Nanobody variants against ribosomal protein uS17

A glutamate near the C-terminus marks this site on small ribosomal subunit protein uS17 from Treponema pallidum, a negative charge beside strands rich in valine, leucine and basic residues.

The target sequence is: MKRPERRTLVGLVTSDKMHKTVTVRITTKKLHALYKKYVSRSKKYQAHDEENTARAGDVVRIAESRPLSRRKRWRLVEIVERAK

The starting nanobody is: QVQLVESGGGLVQPGGSLRLSCVASGFDDYGVVYAAMGWFRQAPGKEREGLSRIFESDPGYTSYSDSVKGRFTISRDNAKNTVYLQMNSLKPEDTAVYYCARWAYRYGYPGRELYWGQGTQVTVSS

Folding the sequences together gives this model.
């Protein structure tokens, strides 16, 4: 059985209150054909943060992984932008 | 063609106010997963300093440097693709060239795409 390709997403950490787990809001843009402007949709994901390195307000890259729990199918790969 | 055009700079007395604008145009956002705009400044002899950031998809999620928190407010008008910096209680140390920037992350690309405006001069002097 082939493993699905791992994909990554960039999003905003909205909560860092759980041990080794961050909540990341992922926002995607779609072009609204009528208004010729981009509109946004957001979803929240839980991602594993083994070292507890990310803080709320950080922009992070997360990667899809084998499920760690029912809700945790993602891992923190990189903090691309720290909150300031 | 991609452009960020700042306006609203000028000379103002201490304690005064200014409102900067930055109009973004020409960006191709195909594949963009996250984008933000922000304001930076550079005083003579100093490094460029980040002041404020607003996410295009979460405009209520803003951040400010400690040096401007409580005095400056970033906002965005999505209909005009325009970001603003309302600057109140200005001080002589706020004198600098103010830059608008936009950066974005695309699916499948490891880096961010960063663009700068030309800058607008703000001078706070008695």
């Amino acid at each position: 059985m082939k493993r699905p390709e791992r994909r990554t997403l960039v999003g905003l950490v909205t909560s860092d209150k759980m041990h080794k787990t961050v909540t990341v809001r992922i926002t995607t843009k779609k072009l609204h054909a009528l208004y010729k402007k981009y509109v946004s949709r957001s979803k929240k994901y839980q991602a594993h943060d083994e070292e507890n390195t990310a803080r709320a307000g950080d922009v992070v890259r997360i990667a899809e992984s084998r499920p760690l729990s029912r809700r945790k199918r993602w891992r923190l790969v990189e903090i691309v932008e720290r909150a300031k | 063609q991609v452009q960020l055009v700042e306006s609203g700079g000028g000379l103002v007395q201490p304690g005064g106010s200014l409102r900067l604008s930055c109009v973004a145009s020409g960006f191709d956002d195909y594949g963009v997963v996250y984008a933000a705009m922000g304001w930076f400044r550079q005083a003579p002899g100093k490094e460029r300093e980040g002041l404020s950031r607003i996410f295009e998809s979460d405009p209520g999620y803003t951040s400010y440097s400690d040096s401007v928190k409580g005095r400056f407010t970033i906002s965005r008008d999505n209909a005009k693709n325009t970001v603003y910096l309302q600057m109140n209680s200005l001080k002589p140390e706020d004198t600098a060239v103010y830059y608008c920037a936009r950066w974005a992350y695309r699916y499948g690309y490891p880096g961010r795409e960063l663009y700068w405006g030309q800058g607008t001069q703000v001078t706070v002097s008695s």

Numbering runs sequentially along each chain, without an antibody scheme. All structures and binding changes here are computed predictions, not observations.

That glutamate, target Glu81, initially meets binder Arg53 from CDR2 and Trp103 and Tyr105 from CDR3. CDR2 also covers target Leu12, while CDR1 reaches target Val10, Lys29 and Tyr38. Each round edits the working design, meaning the best so far.

Round 1 is D28F+Y30V+R53Y. Binder Asp28 and Tyr30 only graze target Tyr38, while Arg53 forms a salt bridge with target Glu81 and hydrogen-bonds to the target's Gly57 backbone. This variant is predicted to be a weaker binder than the start and is dropped. It has no reliable pose. Losing the arginine's charge is a plausible cause, but the edits cannot be separated.

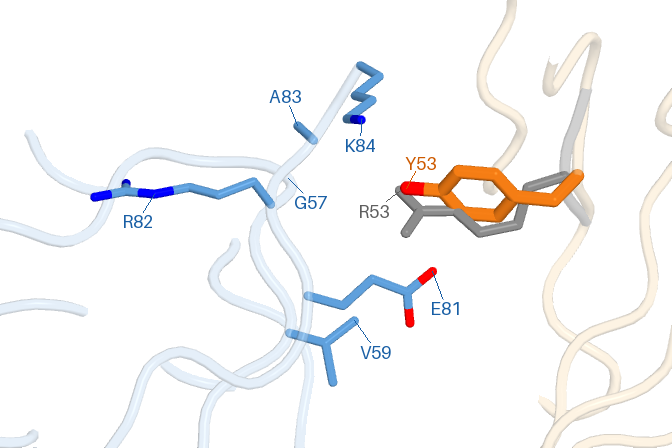
R53Y laid onto the earlier pose near target Gly57 and Glu81, with the old side chain gray, the new one orange and target residues blue. Only one of the repeated predictions is pictured each time, with dashes for its possible hydrogen bonds; the text follows the consensus of the predictions, so the two can differ.

Round 2 is F55M+W103L+Y105K. Binder Phe55 rests on target Leu12, Trp103 on target Glu81, and Tyr105 on target Val10 and Val80; both CDR3 rings hydrogen-bond to Glu81. With these edits, the binder is expected to hold the target less firmly. Its placement is uncertain, though removing so much aromatic surface together probably costs packing.

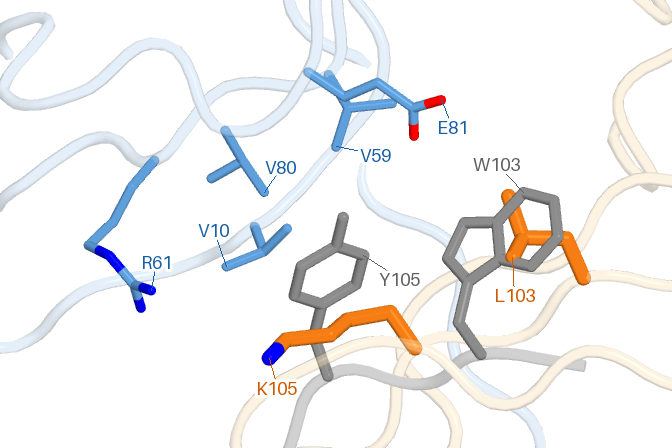
Y105K and W103L near target Val10, Val80 and Glu81.

Round 3 is S57D, at a CDR2 serine lying against target Thr27. Compared with the working design, it shows essentially no change in predicted affinity. The aspartate keeps the contact and adds a hydrogen bond to Thr27, which perhaps only repays the cost of displacing water. Ties are not carried forward.

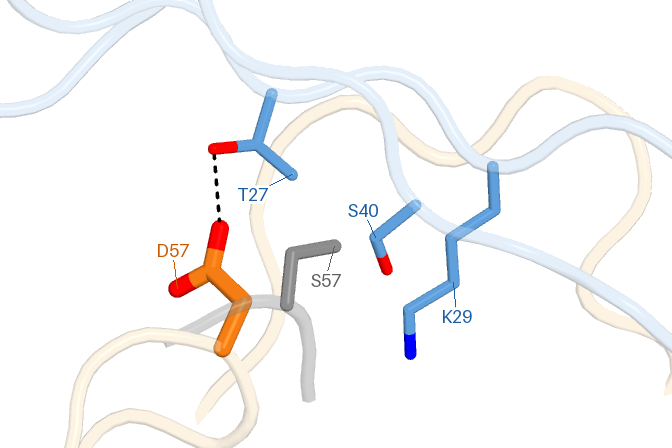
S57D with target Thr27, Lys29 and Ser40.

Round 4 examines R102Q, at a CDR3 arginine close to the like charge of target Lys29. Computed binding is about the same. The glutamine finds no lasting partner, and the pose shifts. The backbones of binder Gly26 and Phe27 now bond to target Tyr38, while binder Ser57 leaves target Thr27, Asp58 loses its salt bridge to target Arg25, and Trp103 its bond to Glu81. Any relief of repulsion may be spent in that exchange.

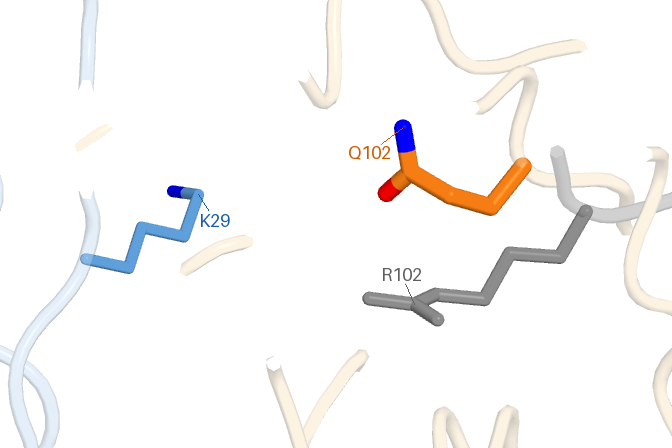
R102Q beside target Lys29.

Round 5 is V33I+S57D+P110T. Binder Val33 touches target Val10, Ser57 touches target Thr27, and the Pro110 backbone bonds to target Arg61. The variant is predicted to bind much like the working design. Ile33 adds target Leu9, Asp57 bonds to target Ser40, and binder Tyr34 settles against Val10. Thr110 keeps the Arg61 bond, as a backbone interaction readily can.

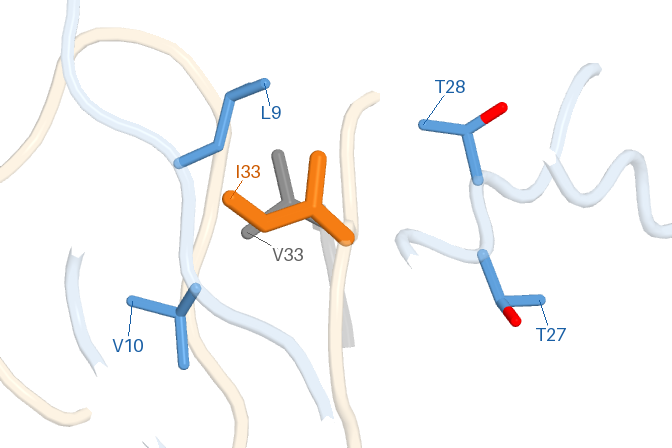
V33I among target Leu9, Val10, Thr27 and Thr28.

Round 6 is Y30W, enlarging the CDR1 ring that brushes target Tyr38. With it, the modelled binder holds the target about as firmly. The tryptophan lies against target Leu31 and Tyr38, and its backbone bonds to Tyr38. These added contacts do not explain the tie.

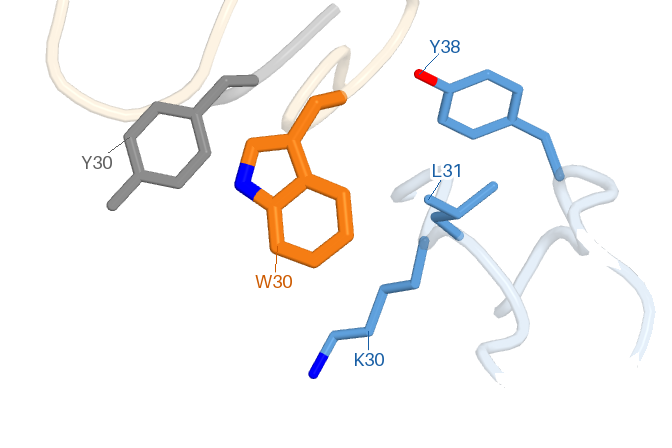
Y30W with target Lys30, Leu31 and Tyr38.

Round 7 is W103N, replacing the CDR3 indole that leans on and hydrogen-bonds to target Glu81. The binder carrying it shows little change in predicted affinity. No dependable pose emerges, so we cannot tell whether asparagine takes over the hydrogen bond.

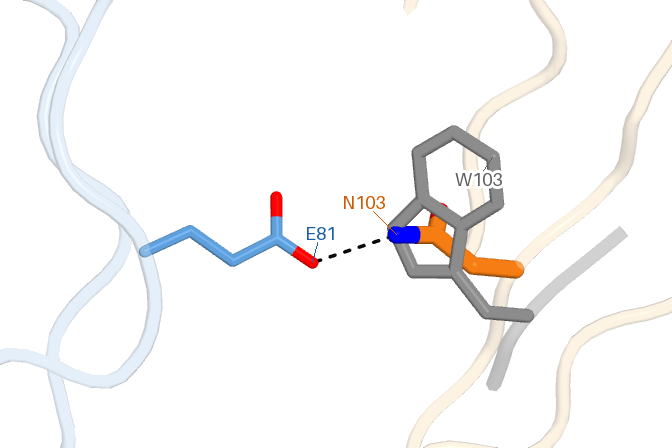
W103N beside target Glu81.

Round 8 examines V33I alone, at the CDR1 valine against target Val10. Predicted binding is essentially unaffected. Isoleucine reaches target Leu9, Ile26 and Thr28 as well, and the binder's Asp29 backbone bonds to target Tyr38. An extra carbon apparently fits here without earning much.

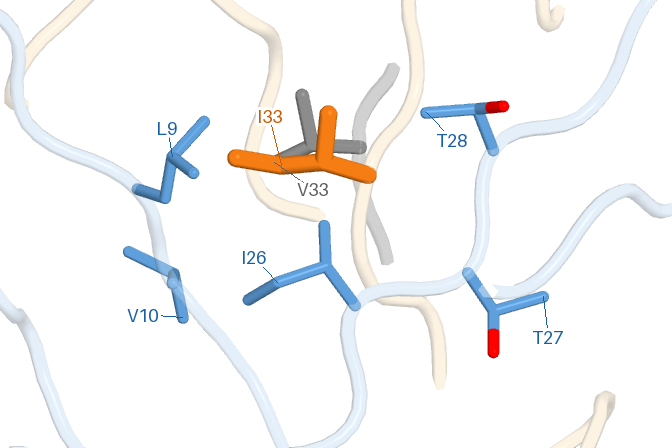
V33I with target Leu9, Val10, Ile26 and Thr28.

Round 9 is Y34L, at a CDR1 tyrosine that skims target Val10, Leu12 and Thr27. This variant is predicted to be a far stronger binder and becomes the working design. Leu34 sits against target Val59, binder Tyr105 gains packing with Val59 and Glu81, and binder Arg112 forms a salt bridge to Glu81. The compact leucine probably suits this aliphatic patch better than a long, polar-tipped ring, letting CDR3 seat more closely.

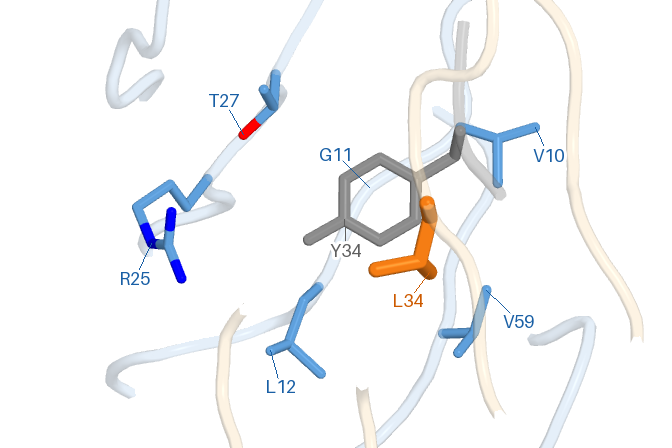
Y34L among target Val10, Leu12, Thr27 and Val59.

Round 10 is Y61T. This CDR2 tyrosine covers target Leu12, Thr14 and Gly57 and bonds to the Thr14 backbone. With threonine, the binder is expected to hold less firmly. Of those contacts only Leu12 survives, and binder Ser63 leaves target Ala83. Threonine seems too short to span the surface.

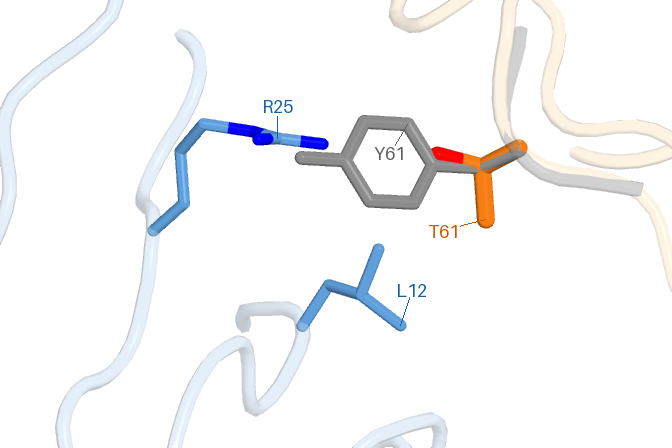
Y61T near target Leu12 and Arg25, with the old binder laid onto the new pose.

Round 11 is D29N+Y61F+P110E. Binder Asp29 by now only grazes target Lys29 and Tyr38, Tyr61 covers the patch just described, and Pro110 bonds to target Arg61. Against the working design, predicted affinity is about level. Asn29 stays peripheral, Glu110 keeps the backbone bond, and Phe61 covers target Leu12, Thr14, Ala56 and Gly57. Set beside the threonine result, this suggests the ring matters more than its hydroxyl.

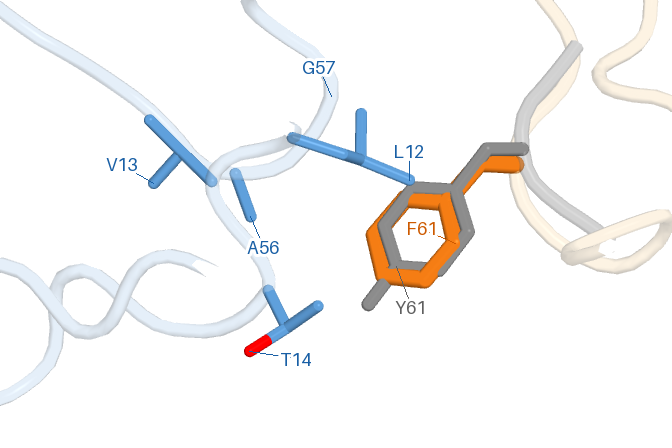
Y61F with target Leu12, Thr14, Ala56 and Gly57.

Round 12 examines D29A+V33Y+R53D. Binder Asp29 is loosely engaged, Val33 touches target Val10, and Arg53 holds target Glu81 and the Gly57 backbone. Computed binding is greatly diminished, with no trustworthy pose. An aspartate facing Glu81 could repel it, and tyrosine could crowd position 33; either or both may be responsible.

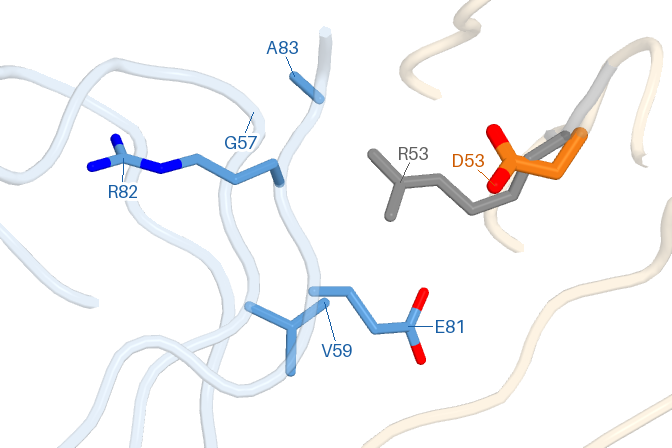
R53D laid onto the earlier pose near target Gly57, Val59 and Glu81.

Round 13 is G31Q+V33Y+R112H. Binder Gly31 just reaches target Lys29, Val33 meets target Val10, and Arg112 pairs with target Glu81. The variant is predicted to be a far weaker binder, and it cannot be placed with confidence. Tyr33 is again a suspect, but so are the loss of glycine's flexibility and the swap of arginine for a mostly neutral histidine.

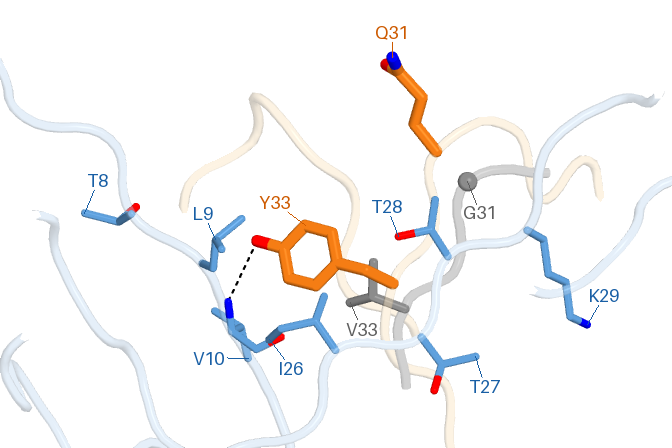
V33Y and G31Q near target Val10, Ile26, Thr27 and Lys29.

Round 14 is R53E alone, reversing the charge that faces target Glu81 and the Gly57 backbone. With it, the binder is expected to hold the target far less firmly. There is no reliable geometry to read, but glutamate can neither pair with Glu81 nor donate the backbone hydrogen bond. That would fit the losses seen when tyrosine or aspartate occupies this position.

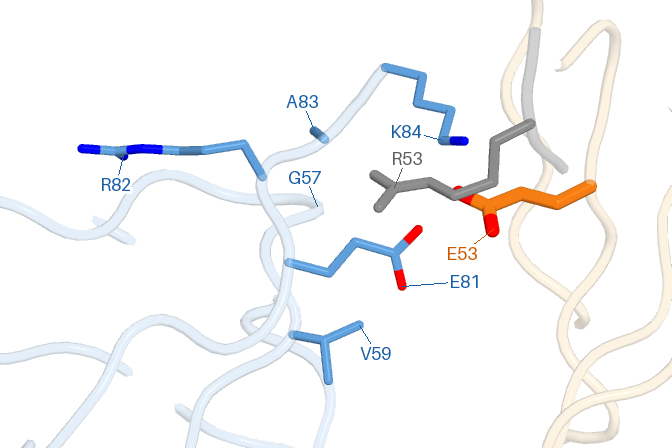
R53E near target Gly57, Val59 and Glu81.

Round 15 is D58W, at a CDR2 aspartate that touches target Leu12 and pairs with target Arg25. The binder carrying it shows a loss of predicted affinity. Tryptophan lies against both residues but cannot keep the salt bridge, while binder Tyr61 loses its bond to target Thr14 and Ser63 leaves target Ala83. Bulk seems a poor substitute for the charge pair.

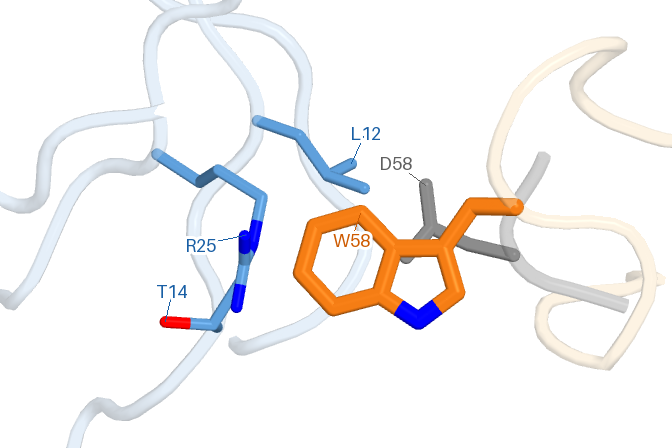
D58W with target Leu12, Thr14 and Arg25.

Round 16 examines Y107E, at a CDR3 tyrosine resting on target Leu9. Computed binding is diminished. The glutamate merely brushes target Thr28, and binder Tyr105 loses its packing against Glu81, although binder Asp28 gains a bond to target Tyr38. In this setting, the edit apparently gives up a hydrophobic contact without finding a charged partner.

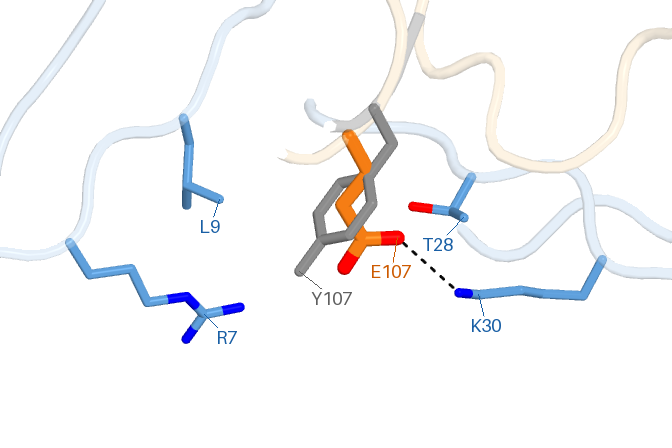
Y107E among target Arg7, Leu9, Thr28 and Lys30.

Round 17 is V33T, exchanging a methyl for a hydroxyl on the residue against target Val10. This variant is predicted to be a stronger binder, and the edit joins Y34L in the working design. Thr33 hydrogen-bonds to the Val10 backbone, touches target Ile26, and pairs backbone to backbone with target Thr27. Binder Tyr107 also reaches target Arg7, while Ser63 leaves target Ala83. A small polar side chain probably satisfies the target's backbone in a way valine and isoleucine cannot, without tyrosine's bulk.

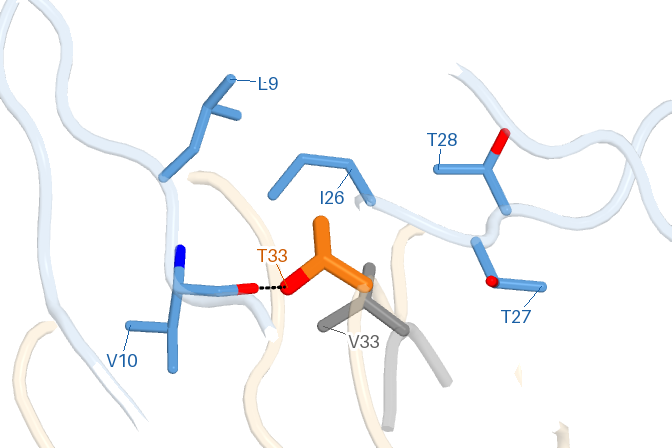
V33T with target Val10, Ile26 and Thr27.

Round 18 is W103R, at the tryptophan that touches and bonds to target Glu81. With arginine, the modelled binder holds less firmly. Arg103 does form a salt bridge to Glu81, and binder Leu34 gains target Leu12, but binder Arg53 loses its bond to target Gly57. Since asparagine was tolerated earlier, the trouble may be excess positive charge around a glutamate already served by Arg53 and Arg112.

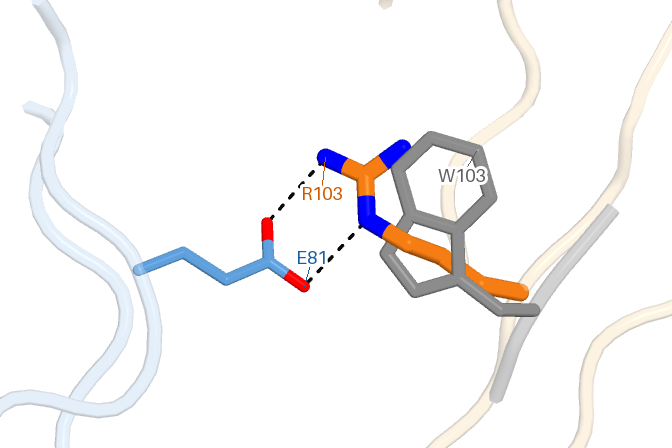
W103R beside target Glu81.

Round 19 is Y30D+G60S+Y107E. Binder Tyr30 and Gly60 have no persistent contacts, and Tyr107 lies against target Arg7 and Leu9. Compared with the working design, this binder shows a gain in predicted affinity, and the edits are kept. Asp30 bonds to the target's Leu31 backbone, binder Phe27 and Asp29 engage target Tyr38, and Ser60 stays free. Glu107 now pairs with Arg7 while retaining Leu9, unlike in round 16. Thr33 may have brought that partner within reach, but no single edit can take the credit.

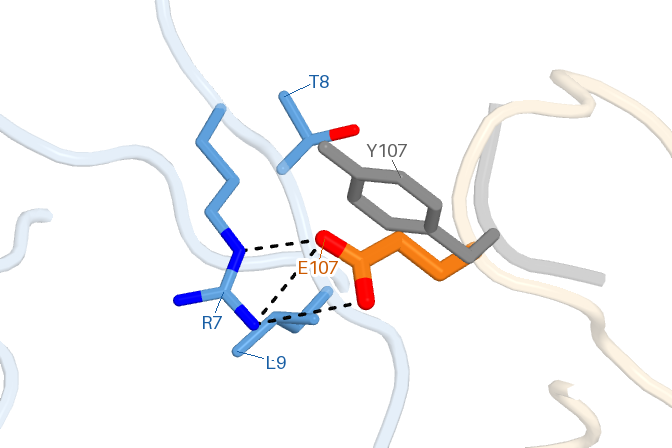
Y107E with target Arg7, Thr8 and Leu9.

The best design overall carries Y30D+V33T+Y34L+G60S+Y107E and is predicted to bind far better than the start, with a confidently modelled interface.

Its sequence is: QVQLVESGGGLVQPGGSLRLSCVASGFDDDGVTLAAMGWFRQAPGKEREGLSRIFESDPSYTSYSDSVKGRFTISRDNAKNTVYLQMNSLKPEDTAVYYCARWAYREGYPGRELYWGQGTQVTVSS

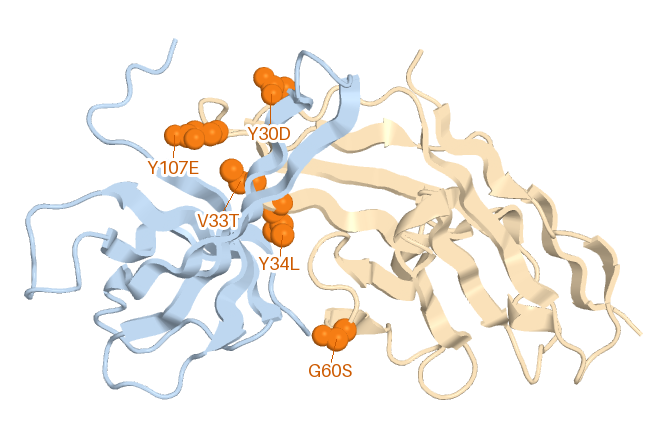
The whole final complex, with the target pale blue, the binder pale orange and side chains that differ from the start as orange spheres.

The predictions favor a binder that meets target Glu81 with positive charge and fits closely over the neighboring aliphatic patch. Arginine at binder position 53 has the clearest support, with Arg112 alongside it on less direct evidence. In CDR1 they favor leucine at 34 against target Val59, and threonine at 33, where the loop hydrogen-bonds along the target's backbone. In CDR2 they favor an aromatic ring at 61 over target Leu12 and aspartate at 58 facing target Arg25. Binder Phe55 and Tyr105 also cover the hydrophobic patch, though neither is tested alone. At the rim, binder Asp30 and Glu107 are favored only as part of a combination, with Thr33 in place and target Arg7 within reach.

The same predictions argue against an acid at binder position 53, another arginine at 103, tryptophan at 58, a short side chain at 61 and probably a large ring at 33. Extra contacts alone, as with Trp30, Ile33 or Asp57, bring no expected gain.